The target is a HEPN domain-containing protein from Methylocystis: MTYDELIELALERLHEAEALLNAGHWSGAYYLCGYSVELILKAHIAKQFRAFEIPDKNIVNAVWTHKLDKLLELAELGPDLEGRFKAAPQLQANWNTALGWNEGSRYRKIDETEARSLIEALSDPGNGVFAWIQSKL

The starting binder is a nanobody, numbered sequentially along its chain: QVQLVESGGGLVQAEGSLRLSCLVSGDAINLFLLGWYRQAPGKQREFVARIFPGGSEKYADSVRGRFTISKDNSKKTLYLQMGSLQPEDTAVYYCRLKAVGSYWGQGTQVTVSS

Modelled complex:
């Protein structure tokens, strides 16, 4: 998948998650919402690959994870995000909320409060994690 | 808040050309996924063209080869160069920015006479 395709898909997952939240399908909303962050981080990682270059095998193997903190590290965004926390404590709180998500959430029954908390942690215009990662593209 | 202002619409004869502009203004919104849509009277709004942050372009089949989308990030402006215009291209054209939110301009009328 290309950089542009990953961005498009990430935004689709986020908007689908918001639609599911509003329709009362909270477990589905929570599950898709976490994948939106994974995809936007993978877009950042994909930007490191140049046309007509052979990708670093260690990076290619490492991106097969659903762990958002590992993807943030591979995207080389860790220091930038951590450097924001002192000035933006709500962004830090939102990132900690996002770190509670993992692929295993497909086996969990998620209530409205937890689903809404994740979506708001990602999509808040000023302190949302997704919005912040997107601003770094 | 993000604001999108289209300009460049008007009346043009068939086979003519127009260039639409969309100025993006607002606080911290980056220009990521930008596109043009259009709505003819009595029809649903339809996709025309999209430009991606990486430079990829997508076009509706009905405009491929006739329209060209582009952007100038330093001027915060999205463009649509429309050539070989036909009466069926008559519509209100809308600029769209898709980020966490989705933003639309108010539209600019394009009328193509035969």
């Amino acid at each position: 998948m290309t950089y542009d395709e990953l961005i498009e898909l990430a935004l689709e997952r986020l908007h689908e998650a918001e639609a599911l939240l509003n329709a009362g399908h909270w477990s589905g909303a929570y599950y898709l919402c976490g994948y939106s962050v994974e995809l936007i981080l993978k877009a950042h990682i994909a930007k490191q690959f140049r046309a007509f270059e052979i990708p670093d095998k260690n990076i290619v193997n490492a991106v097969w994870t659903h762990k958002l903190d590992k993807l943030l590290e591979l995207a080389e965004l860790g220091p930038d995000l951590e450097g924001r926390f002192k000035a933006a404590p709500q962004l830090q709180a939102n990132w900690n909320t996002a770190l509670g998500w993992n692929e295993g959430s497909r086996y969990r029954k998620i209530d409205e409060t937890e689903a809404r908390s994740l979506i708001e942690a990602l999509s808040d215009p000023g302190n949302g994690v997704f919005a912040w990662i997107q601003s770094k593209l | 808040q993000v604001q999108l202002v289209e300009s460049g619409g008007g009346l043009v004869q068939a086979e003519g050309s127009l260039r639409l502009s969309c100025l993006v203004s607002g606080d911290a919104i980056n220009l990521f996924l930008l596109g043009w849509y259009r709505q003819a009277p009595g029809k649903q709004r339809e996709f025309v063209a999209r430009i991606f942050p990486g430079g990829s372009e997508k076009y509706a089949d009905s405009v491929r080869g006739r329209f060209t989308i582009s952007k100038d990030n330093s001027k915060k402006t999205l463009y649509l160069q429309m050539g070989s215009l036909q009466p069926e291209d008559t519509a209100v054209y809308y600029c769209r920015l898709k980020a966490v939110g989705s933003y639309w301009g108010q539209g600019t009328q394009v009328t193509v006479s035969s």

Every structure and binding outcome described here is computed rather than measured.

## Trial 1: F52W

F52W enlarges an aromatic residue in CDR2. The baseline, meaning the best design so far, is the starting nanobody, whose placement is too uncertain to assign contacts. The predicted effect on binding is unfavorable. The variant also lacks a reliable pose, leaving the loss unexplained.

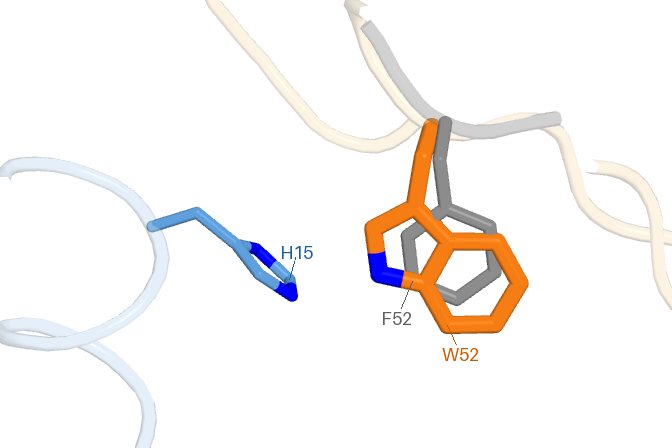
F52W near target H15, with the old binder overlaid on the new pose (old side chain gray, new orange, target residues blue). Here and below, any dashes link polar atoms that lie close in one sampled model; the text follows the consensus of the predictions, so the two can differ.

## Trial 2: K58I

K58I replaces a positively charged CDR2 residue, whose contacts are unknown, with a hydrophobic one. The variant is predicted to bind less avidly than the baseline. The charge may be useful, but neither model is confident enough to show this.

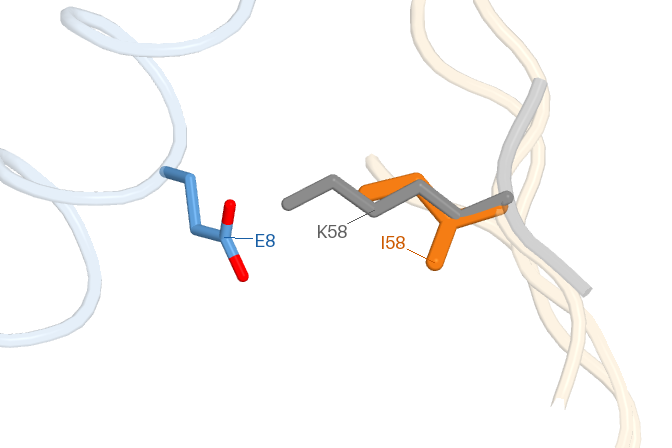
K58I near target E8.

## Trial 3: G54R

G54R puts a long, charged side chain on a CDR2 glycine with no established contacts. Predicted binding weakens. The pose remains uncertain, though losing glycine's flexibility could strain the loop.

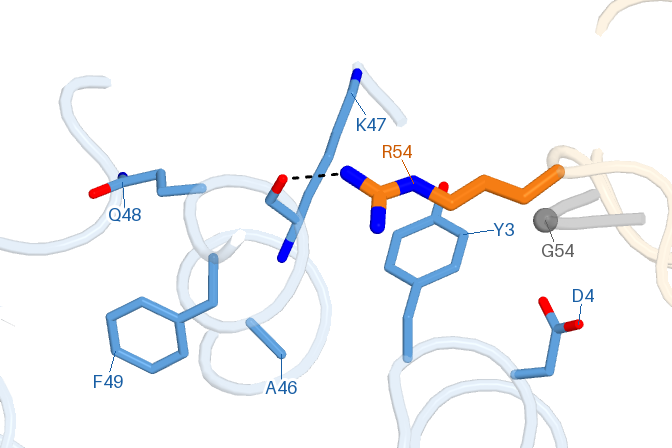
G54R with nearby target residues, including Y3, D4 and K47.

## Trial 4: S102D

S102D adds a negative charge to CDR3, where the serine's partners are unknown. The computed effect on binding is favorable, and the edit enters the baseline. The nanobody now has a credible pose, with D102 grazing target H15. Aspartate could complement a protonated histidine, but so marginal a contact does not fully explain the gain.

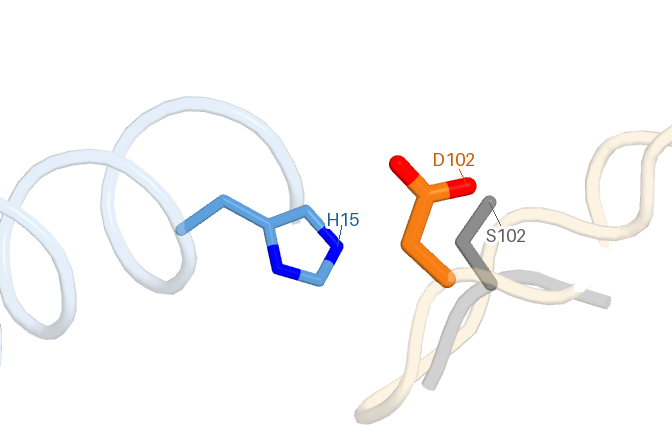
S102D near target H15.

## Trial 5: A99S

A99S adds a hydroxyl to a CDR3 residue that forms a backbone hydrogen bond with target H15. The variant is expected to bind about as well as the baseline and is not retained. The bond persists, presumably because it does not depend on the side chain. Elsewhere, binder S56 meets target D4 and binder K58 forms a salt bridge with target E8, without net benefit.

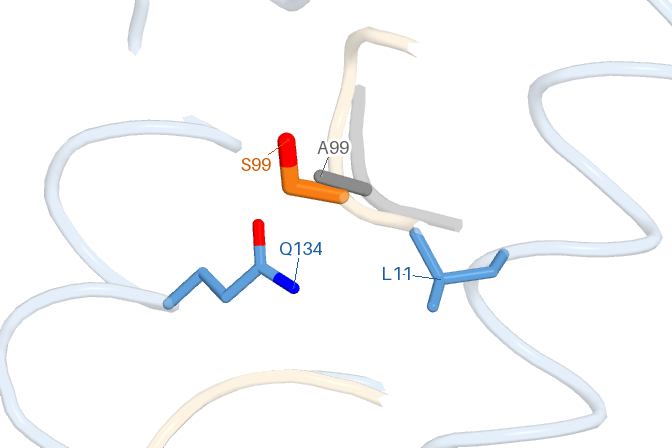
A99S near target L11 and Q134.

## Trial 6: L33Y

L33Y changes a CDR1 leucine that rests against target E8 and L11. Predicted binding is greatly weakened, and the model no longer settles on a pose. A rigid, hydroxyl-bearing ring probably fits poorly in a space suited to an aliphatic side chain.

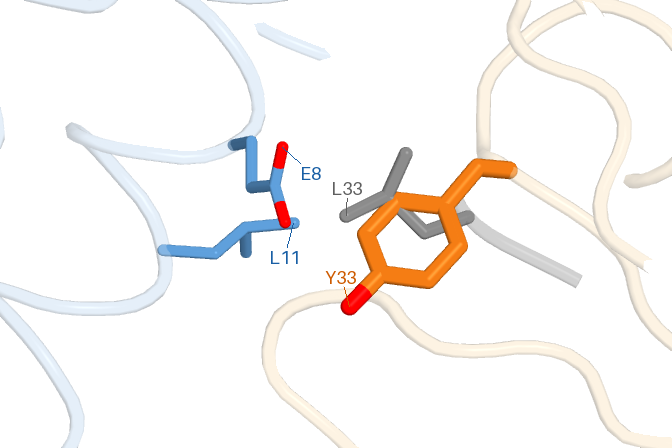
L33Y beside target E8 and L11.

## Trial 7: G54Y

G54Y places a ring on the CDR2 glycine that makes a backbone hydrogen bond with target D4. The prediction for binding is unfavorable, and the pose becomes unreliable. Together with the arginine result, this suggests that the loop needs glycine's small size or backbone freedom.

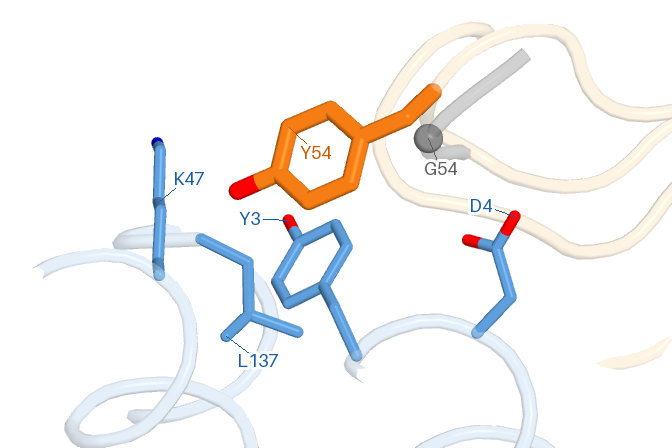
G54Y overlaid on the earlier pose, near target Y3, D4, K47 and L137.

## Trial 8: P53V

P53V replaces the CDR2 proline lying against target I7. The variant is expected to bind less tightly than the baseline, and it cannot be placed with confidence. Valine is also small and nonpolar, so proline's contribution may be to shape the loop.

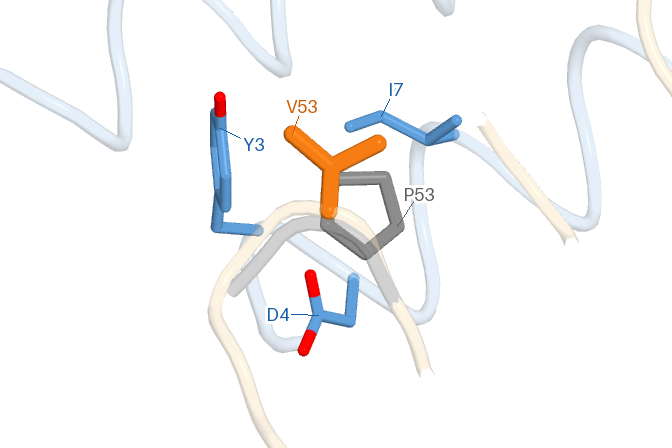
P53V near target Y3, D4 and I7.

## Trial 9: G55Y

G55Y enlarges the next CDR2 glycine, which only brushes target D4. Predicted binding is essentially unchanged, and the baseline stands. Y55 makes the same faint contact, suggesting that its ring points away from the interface.

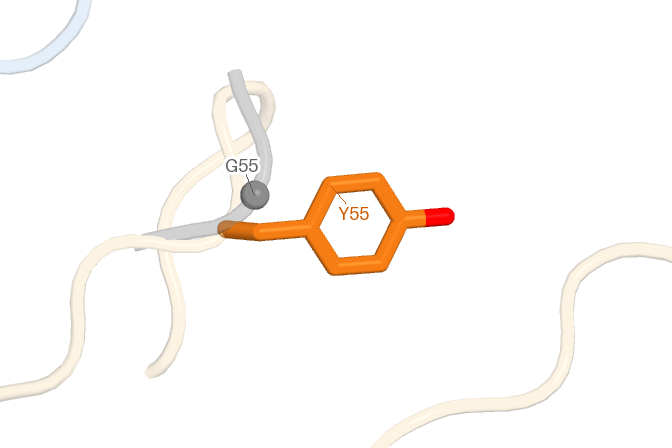
G55Y, with no target residue close enough to be drawn.

## Trial 10: F32W

F32W enlarges a CDR1 aromatic residue that leans on target Q134. The computed effect on binding is neutral, so F32 stays. W32 keeps that contact, and the salt bridge from binder K58 to target E8 appears again. Either ring seems sufficient to cover the glutamine.

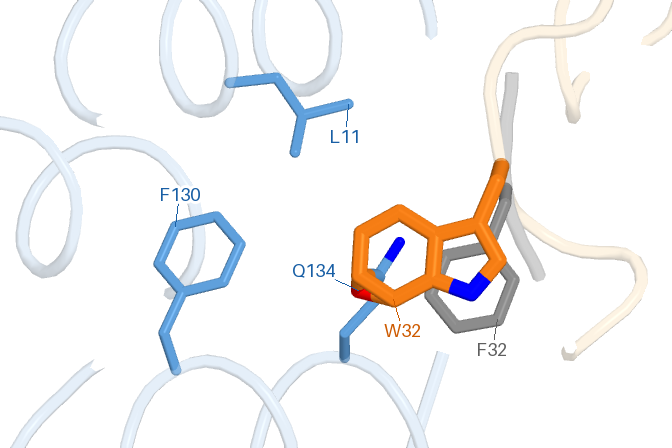
F32W near target L11, F130 and Q134.

## Trial 11: L31V

L31V shortens a CDR1 residue in contact with target S135. The variant is expected to bind more avidly and becomes the baseline. V31 nestles against target Q134, S135 and L137 and forms a backbone hydrogen bond with Q134, so the shorter side chain may let the loop approach more closely. Binder S56 and K58 also engage target D4 and E8, respectively, although these contacts have appeared before without a gain.

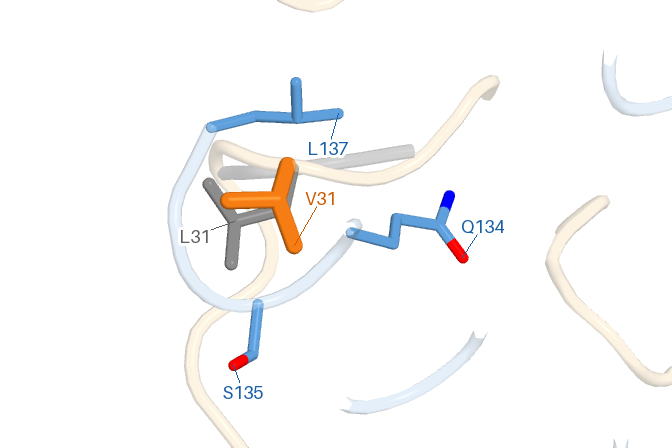
L31V beside target Q134, S135 and L137.

## Trial 12: L33I, P53Y and G54D

These edits alter CDR1 and CDR2 together. In the baseline, L33 contacts target L11, P53 contacts target I7, and G54 has its backbone hydrogen bond with target D4. Predicted binding falls sharply, and no dependable pose remains. No single edit can be blamed, but positions 53 and 54 have each resisted substitution, and an aspartate could repel target D4.

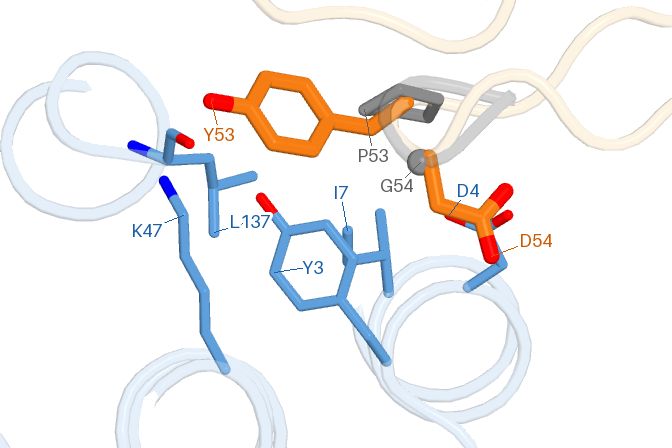
P53Y and G54D overlaid on the earlier pose, with target residues including D4 and I7.

## Trial 13: V31Y, F52N and G55N

This trial makes one CDR1 edit and two in CDR2. Beforehand, V31 sits against target Q134, S135 and L137, F52 covers target D4 and E8, and G55 skims D4. The modelled effect on binding is strongly unfavorable, leaving the placement uncertain. Crowding at position 31 and loss of the ring at 52 are plausible causes, but the edits cannot be separated.

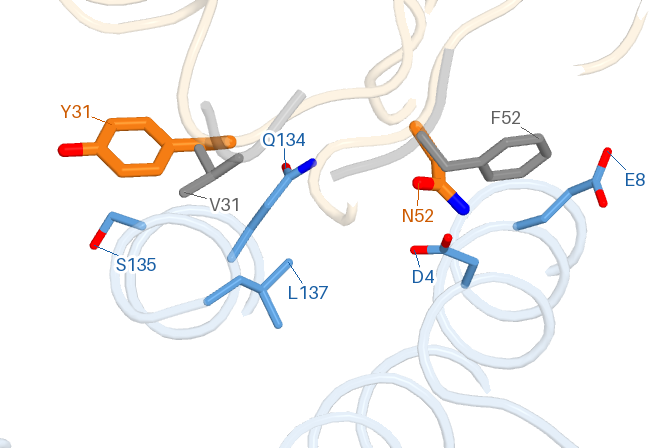
V31Y and F52N overlaid on the earlier pose, near target D4, E8, Q134, S135 and L137.

## Trial 14: F52I

F52I alone replaces the CDR2 ring over target D4 and E8 with a branched aliphatic group. The variant is predicted to bind far less avidly than the baseline, and it has no trustworthy pose. Since tryptophan also fares worse, albeit in an uncertain model, phenylalanine's particular size and flat shape appear to matter.

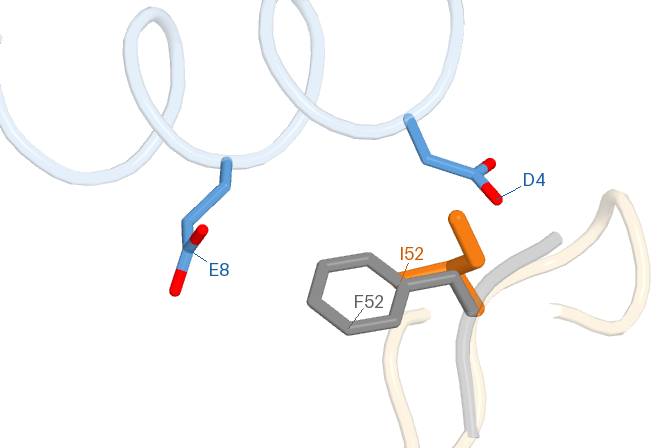
F52I overlaid on the earlier pose, beside target D4 and E8.

## Trial 15: L33I, K98M and G101Y

L33I in CDR1 is combined with two CDR3 edits. In the baseline, L33 contacts target L11, K98 lies against target H15, and G101 grazes H15. Predicted binding improves, and all three edits are retained.

I33 now spans target I7, E8 and L11, M98 lightly touches target L11 and Q134, and Y101 reaches target P125. Binder V31 loses its backbone hydrogen bond with target Q134. Broader nonpolar packing may account for the gain, but no edit can be credited individually. The result does show that I33 is tolerated when P53 and G54 are intact.

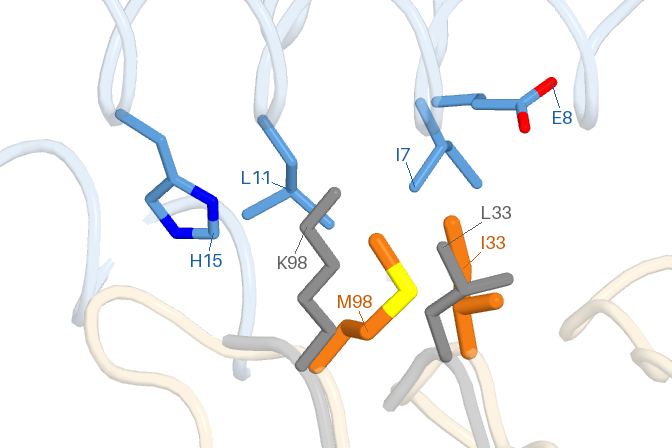
L33I and K98M with target I7, E8, L11 and H15.

## Resulting design

The best design carries L31V, L33I, K98M, G101Y and S102D: QVQLVESGGGLVQAEGSLRLSCLVSGDAINVFILGWYRQAPGKQREFVARIFPGGSEKYADSVRGRFTISKDNSKKTLYLQMGSLQPEDTAVYYCRLMAVYDYWGQGTQVTVSS

Its predicted binding is far better than that of the starting nanobody, although confidence in the interface is only moderate.

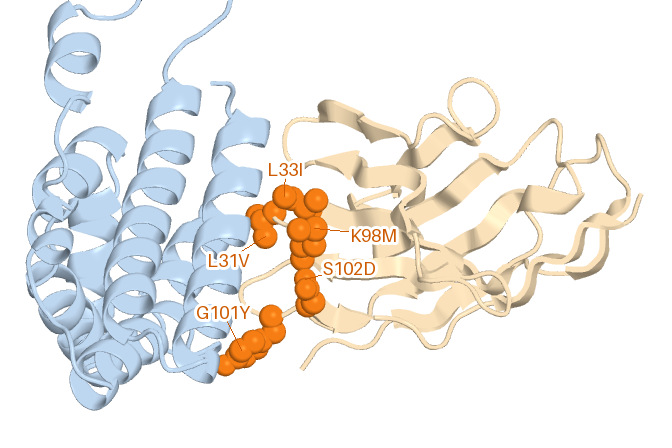
The final complex, with the target pale blue, the binder pale orange and side chains that differ from the start as orange spheres.

## What the target favors

The predictions favor a binder that covers the target's helical surface from D4 to H15 and the neighboring stretch from S123 to L137.

In CDR1, they favor compact aliphatic residues: V31 against target S135 and L137, and isoleucine or leucine at 33 against target L11. Either phenylalanine or tryptophan at 32 suits target Q134.

In CDR2, they favor keeping F52 over target D4 and E8, P53 against target I7, and glycine at 54. Binder G54, G55 and S56 form hydrogen bonds with target D4, while binder R50 and K58 supply positive charges that pair with target E8.

In CDR3, binder A99 and V100 form backbone hydrogen bonds with target H15, and the nonpolar V100 fits against target L14, S123, F130 and A131. Like R50 and S56, V100 is never edited, so its importance is inferred from contacts alone. Aspartate is preferred to serine at 102 despite little direct contact, whereas M98 and Y101, the latter on target P125, are supported only in combination with I33.

The predictions argue against tyrosine at 33, isoleucine at 58 and every tested replacement of F52, P53 or G54. Extra bulk at 32 or 55 brings no predicted benefit.